# Editing a nanobody against a DUF2158 protein

The nanobody in this study covered a patch of beta strands and an adjoining loop on a DUF2158 domain-containing protein from Burkholderiaceae. The surface was largely hydrophobic, with two tryptophans, an isoleucine and a methionine, while a glutamine and exposed backbone offered hydrogen bonds.

Target sequence: MTATTSQQEQQGDIVPHTTPYQTGDVFRLKSGGRPMTATWVGPVAFAPGIWLICEWFDASGKPQQGMFDAATLEPIVHA

Starting nanobody, numbered sequentially rather than by an antibody scheme: DVQLQASGGGSVQAGGSLRLSCVASQNIDSLLAMGWYRQVPGSQRERVALIAGGRTDYAGSVEGRFTISRDNAKNSIYLQMNNLKPEDSAVYYCRAYDPESYWGQGTQVTVSS

In silico complex, binder last:
Amino acid sequence: MTATTSQQEQQGDIVPHTTPYQTGDVFRLKSGGRPMTATWVGPVAFAPGIWLICEWFDASGKPQQGMFDAATLEPIVHA
Amino acid sequence: DVQLQASGGGSVQAGGSLRLSCVASQNIDSLLAMGWYRQVPGSQRERVALIAGGRTDYAGSVEGRFTISRDNAKNSIYLQMNNLKPEDSAVYYCRAYDPESYWGQGTQVTVSS
Repeated sequence: MTATTSQQEQQGDIVPHTTPYQTGDVFRLKSGGRPMTATWVGPVAFAPGIWLICEWFDASGKPQQGMFDAATLEPIVHA
Repeated sequence: DVQLQASGGGSVQAGGSLRLSCVASQNIDSLLAMGWYRQVPGSQRERVALIAGGRTDYAGSVEGRFTISRDNAKNSIYLQMNNLKPEDSAVYYCRAYDPESYWGQGTQVTVSS
């Protein structure tokens, strides 16, 4: 039971990459697609996990936004 | 599909207040999130407020002046806009996520200096 069940003891759980879900980060769907920039990250009502609102431009160059379960996204190393 | 009807826009002088309302066609208890966006001609729609999972989030330019709220019994969200500035002038849109997103029709807010 001594697992890492609690990280509330201190900031020692501060993460190097466990926050790949930050605003400004770039993702794409694991199923493929264009890069999308996260503009919001957080929990939602009635669904588990971390969710993101992302922005991108569609094929015609029109700006788009959508909400995504983080589990469907993969981060992109980006400039 | 979720249909959204926004209302409450209008013209006010700088420093004034307006309250926007958005009624959803279905029970908003089942929606992941709802929010308000605004758009000035020639620009992208920008998110000004979001309510999700019991939390609220605001664009920095409106924080402290705007308040989003929801009333599940009325299937509605609201945007109370205080201390309005000319730069708040825009068409305001209600949006819902499930997790597909849906837009309401816009309501014009015009703030005179």

All three of the nanobody's binding loops (CDR1, CDR2 and CDR3) met the target, as did part of its framework. Every structure and change in binding described here was computed by a model, with nothing measured in the lab. Each mutant was built on the running best and compared with it, and only improvements were carried forward.

## 1. Position 32

Changing binder leucine 32 to isoleucine was predicted to diminish binding. In CDR1, Leu32 had nestled against target Val44, Trp51 and Met67 and shared a backbone hydrogen bond with Ala45. Isoleucine branches closer to the backbone, which may have spoiled that fit.

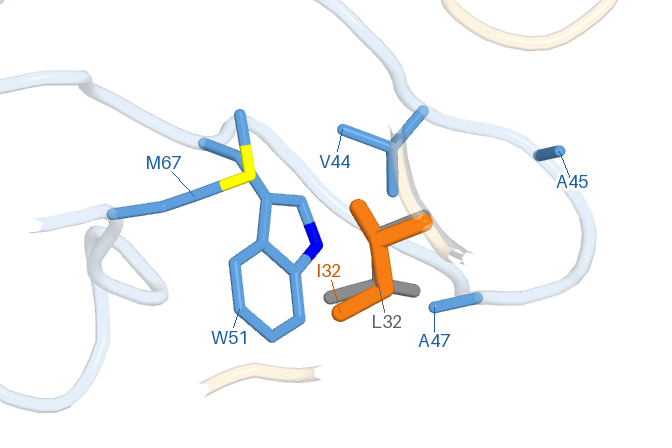
Leucine 32 to isoleucine, overlaid on the earlier pose, with the old side chain gray, the new one orange and target Val44, Trp51 and Met67 blue. In every panel, a dashed line is a polar contact in that particular model; some don't hold up in repeat predictions, and the text doesn't count them.

## 2. Positions 29, 52 and 99

The modelled interface deteriorated with aspartate 29 to glutamate, alanine 52 to valine and proline 99 to isoleucine. Binder Ala52 had rested on target Trp40 and Val44, and binder Pro99 on target Trp51. Larger side chains may have crowded these spots, but the mutant could not be placed reliably.

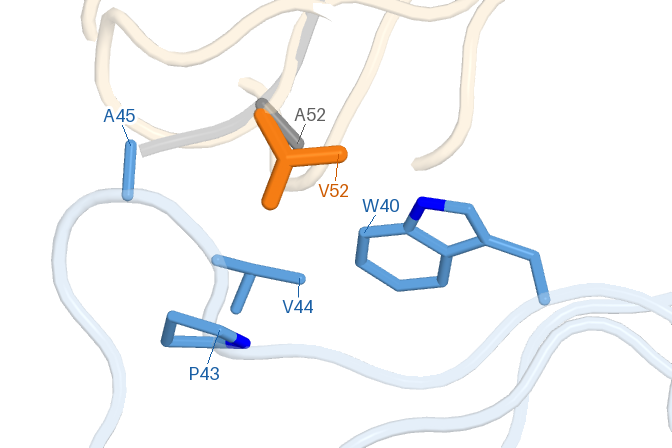
Alanine 52 to valine, overlaid on the earlier pose near target Trp40 and Val44.

## 3. Positions 30, 95 and 97

Serine 30 to arginine, arginine 95 to lysine and tyrosine 97 to tryptophan were together predicted to boost binding. In CDR3, Trp97 kept the tyrosine's contacts with target Ile53 and Met67 and added Gln65 and Gly66. The broader ring may have offset the hydrogen bonds to target Gln65 lost at binder position 95. Position 30 only grazed target Phe46, before and after. All three edits were kept.

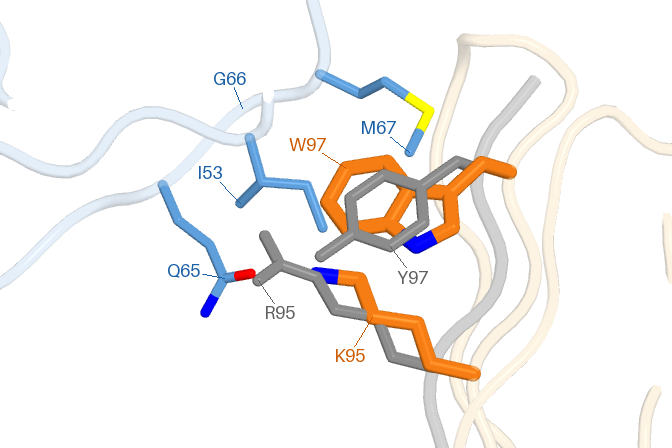
Tyrosine 97 to tryptophan and arginine 95 to lysine, with target Ile53, Gln65, Gly66 and Met67.

## 4. Position 32

With leucine 32 to aspartate, the nanobody was far less likely to bind, by the model. The leucine had sat among target Val44, Trp51 and Met67, where a carboxylate would probably shed water with little compensation.

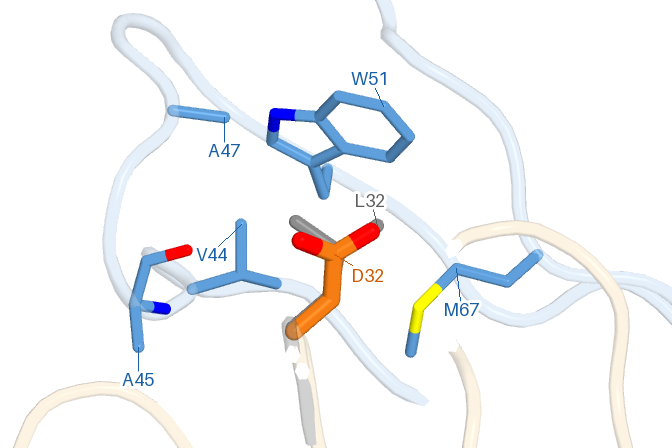
Leucine 32 to aspartate, overlaid on the earlier pose near target Val44, Trp51 and Met67.

## 5. Position 53

Editing glycine 53 to serine left predicted binding about the same. The CDR2 serine settled against target Pro43 and Val44, which glycine had only brushed. The added contact brought no clear benefit, so glycine stayed.

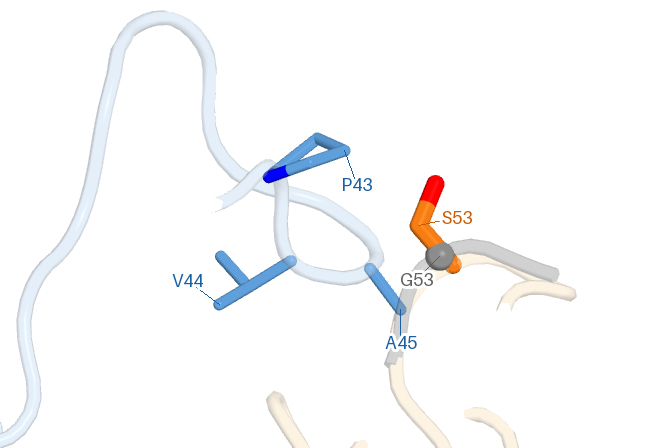
Glycine 53 to serine, with target Pro43, Val44 and Ala45.

## 6. Position 95

Changing lysine 95 to glycine made the modelled interface deteriorate. The lysine had hardly reached target Gln65, so lost contact explained little. Glycine may instead have loosened the base of CDR3.

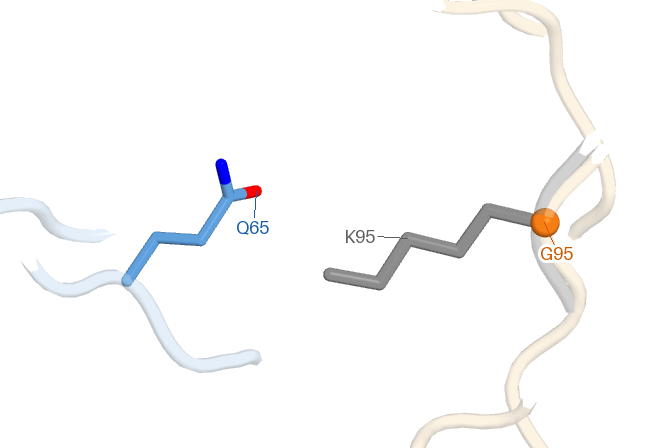
Lysine 95 to glycine, overlaid on the earlier pose near target Gln65.

## 7. Positions 32, 53 and 55

Leucine 32 to tyrosine, glycine 53 to tyrosine and arginine 55 to lysine were predicted to diminish binding sharply. All three positions had faced the target's loop, with binder Arg55 lying against target Pro43. Two new rings together may have overfilled that space, though no edit could be singled out.

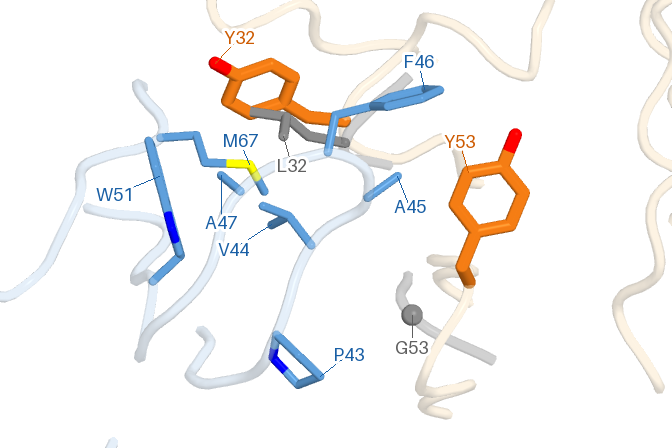
Leucine 32 and glycine 53 to tyrosine, with target Pro43 through Ala47, Trp51 and Met67.

## 8. Positions 53, 95 and 97

The modelled interface deteriorated greatly with glycine 53 to valine, lysine 95 to asparagine and tryptophan 97 to glutamine. Binder Trp97 had spanned target Ile53, Gln65, Gly66 and Met67. A smaller, polar glutamine would probably cover that surface poorly, although the other edits may have contributed.

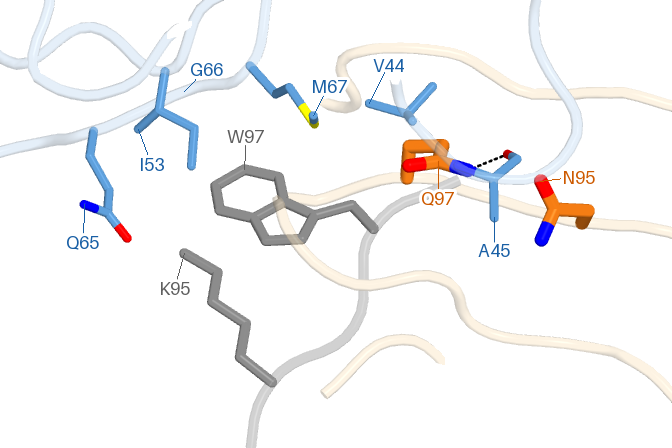
Tryptophan 97 to glutamine and lysine 95 to asparagine, with target Ile53, Gln65 and Met67.

## 9. Positions 29, 31 and 57

A mutant combining aspartate 29 to glutamate, leucine 31 to arginine and aspartate 57 to threonine was much less likely to bind, by the model. The two CDR1 residues had only skimmed the target's loop, whereas Asp57 in CDR2 had leaned on target Trp40. That made position 57 a plausible but unproven cause.

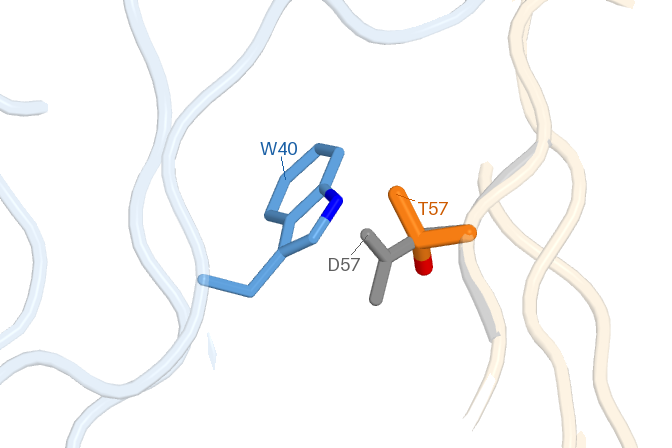
Aspartate 57 to threonine, overlaid on the earlier pose near target Trp40.

## 10. Positions 29, 57 and 95

Together, aspartate 29 to tyrosine, aspartate 57 to glycine and lysine 95 to threonine were predicted to diminish binding severely. Glycine removed the side chain that had met target Trp40. However, shortening binder Lys95 had already proved costly alone, so the blame may have been shared.

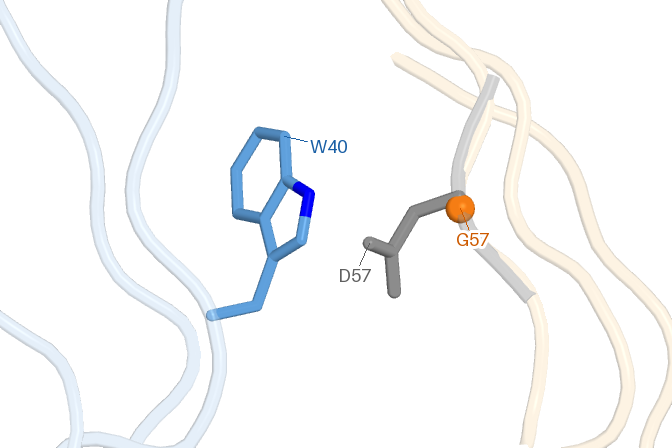
Aspartate 57 to glycine, overlaid on the earlier pose near target Trp40.

## 11. Position 95

Reverting lysine 95 to arginine improved the modelled interface. Arginine regained a hydrogen bond to target Gln65, probably through its longer reach. Elsewhere, binder Arg55 gained a hydrogen bond to the backbone of target Val41, while binder Tyr37 stopped packing against Gln65. The edit was kept, and it implied that mutant 3 had owed its gain to binder Arg30, Trp97 or both.

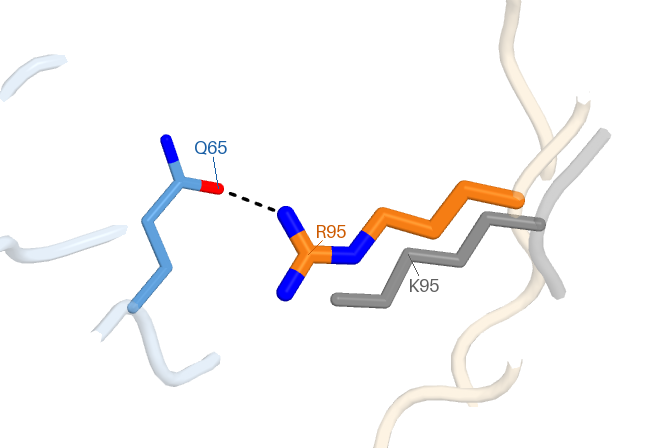
Lysine 95 to arginine, with target Gln65.

## 12. Positions 32, 55 and 98

After leucine 32 to tyrosine, arginine 55 to aspartate and aspartate 98 to threonine, the modelled interface deteriorated steeply. An aspartate side chain cannot donate the hydrogen bond that binder Arg55 had made to target Val41, which offered one explanation. Binder Asp98 had made no lasting contact, and the tyrosine's part was unclear without a reliable pose.

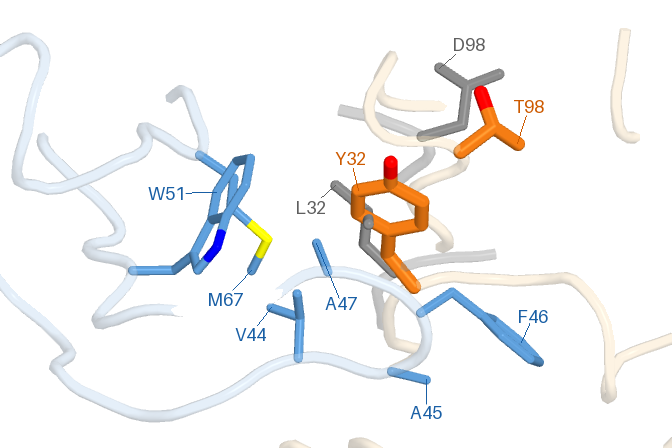
Leucine 32 to tyrosine and aspartate 98 to threonine, with target Val44, Phe46, Trp51 and Met67.

## 13. Position 52

Changing alanine 52 to tryptophan made the nanobody far less likely to bind, by the model. The alanine's methyl group had sat directly against target Trp40, probably leaving no room for a double ring.

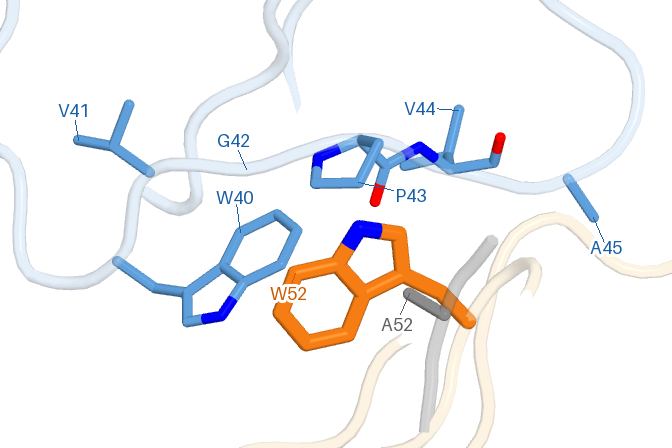
Alanine 52 to tryptophan, overlaid on the earlier pose near target Trp40 through Ala45.

## 14. Positions 32, 57 and 99

Leucine 32 to isoleucine, aspartate 57 to tryptophan and proline 99 to phenylalanine were predicted to diminish binding greatly. The isoleucine had already fared poorly alone. The other edits replaced a hydrogen bond partner of target Trp40 and a rigid residue touching target Met67, possibly compounding the loss.

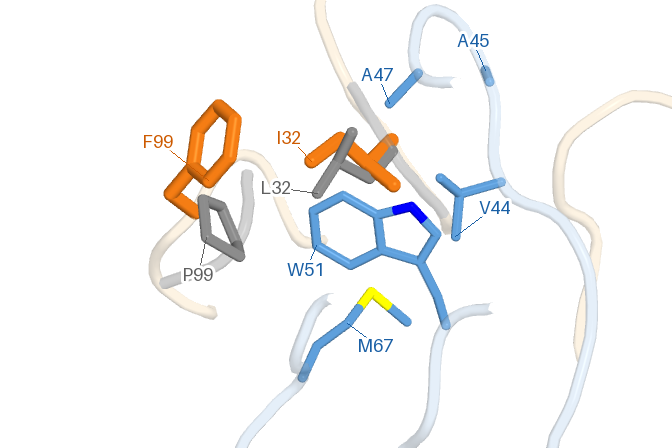
Leucine 32 to isoleucine and proline 99 to phenylalanine, overlaid on the earlier pose near target Val44, Trp51 and Met67.

## 15. Positions 31, 32 and 53

With leucine 31 to isoleucine, leucine 32 to tyrosine and glycine 53 to serine, the modelled interface improved. Binder Tyr32 retained the leucine's contacts and also reached target Phe46 and Ala47. Binder Ser53 met target Pro43 and Val44, while binder Ile31 stayed peripheral. Target Phe46 now lay against binder Arg30 instead of Asp29. Binder Ala33 lost its contact with target Met67, and binder Tyr37 its hydrogen bond to target Gln65.

All three edits were kept. Wider coverage of the loop may explain the gain, and the result suggested that Tyr32 alone had not sunk mutants 7 and 12.

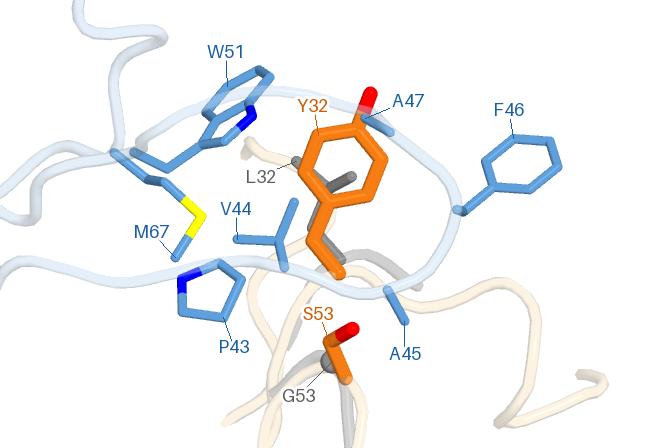
Leucine 32 to tyrosine and glycine 53 to serine, with target Pro43 through Ala47, Trp51 and Met67.

## 16. Positions 30, 31 and 97

Arginine 30 to tryptophan, isoleucine 31 to histidine and tryptophan 97 to methionine left the nanobody much less likely to bind, by the model. Flexible methionine may have been a poor substitute for a flat ring over target Ile53 and Met67. The CDR1 edits could also have disturbed the contact with target Phe46.

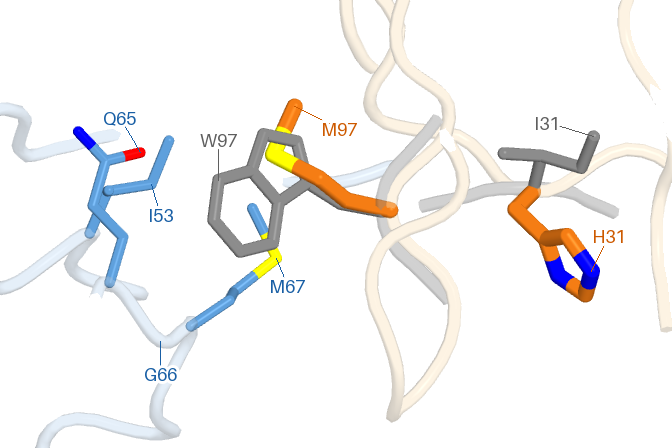
Tryptophan 97 to methionine and isoleucine 31 to histidine, overlaid on the earlier pose with target Ile53, Gln65 and Met67.

## 17. Position 50

Editing leucine 50 to asparagine caused a large deterioration in the modelled interface. This CDR2 leucine had pressed against target Trp40. Asparagine is similar in size but polar, suggesting that hydrophobic contact mattered here.

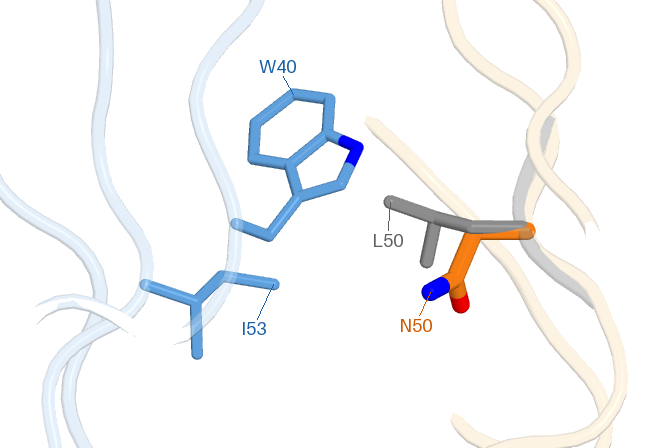
Leucine 50 to asparagine, overlaid on the earlier pose near target Trp40 and Ile53.

## 18. Position 98

Changing aspartate 98 to threonine was predicted to boost binding, and the edit was kept. Neither residue made steady contact from this CDR3 position, so the contacts did not explain the gain. With Tyr32 and Thr98 both accommodated, the edit at binder position 55 became the likeliest culprit in mutant 12.

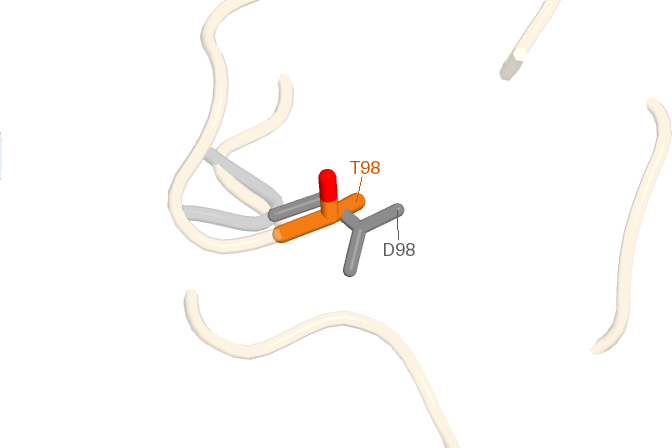
Aspartate 98 to threonine, with no target residue close enough to draw.

## What the target wanted

Mutant 18 was the best overall, with a confidently modelled interface and far better predicted binding than the start. It carried the new residues Arg30, Ile31, Tyr32, Ser53, Trp97 and Thr98.

Final sequence: DVQLQASGGGSVQAGGSLRLSCVASQNIDRIYAMGWYRQVPGSQRERVALIASGRTDYAGSVEGRFTISRDNAKNSIYLQMNNLKPEDSAVYYCRAWTPESYWGQGTQVTVSS

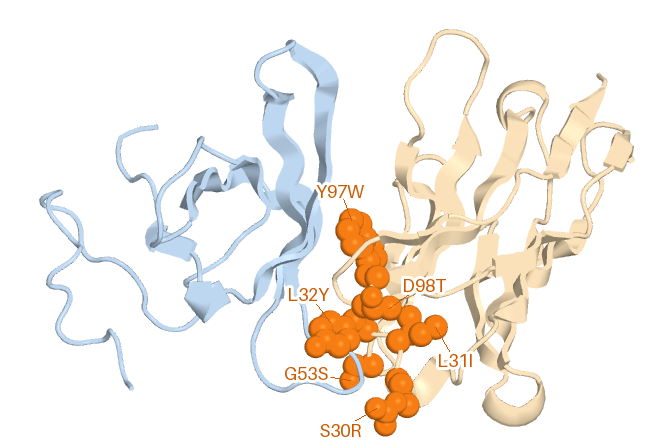
The final complex, with the target pale blue, the binder pale orange and side chains that differ from the start as orange spheres.

The predictions favored broad aromatic side chains around target Met67: binder Tyr32 toward target Trp51 and the loop, and binder Trp97 across the strands, though each arrived alongside other edits. Around target Trp40, they favored a hydrophobic Leu50 and a small Ala52 on the binder. Arginine was preferred at binder position 95, where it hydrogen bonded to target Gln65. Binder Arg55 and Asp57 also appeared worth keeping for their hydrogen bonds, although they were changed only in combinations.

By the same predictions, a binder should avoid aspartate or isoleucine at position 32, a polar residue at 50, bulk at 52 and a shortened side chain at 95.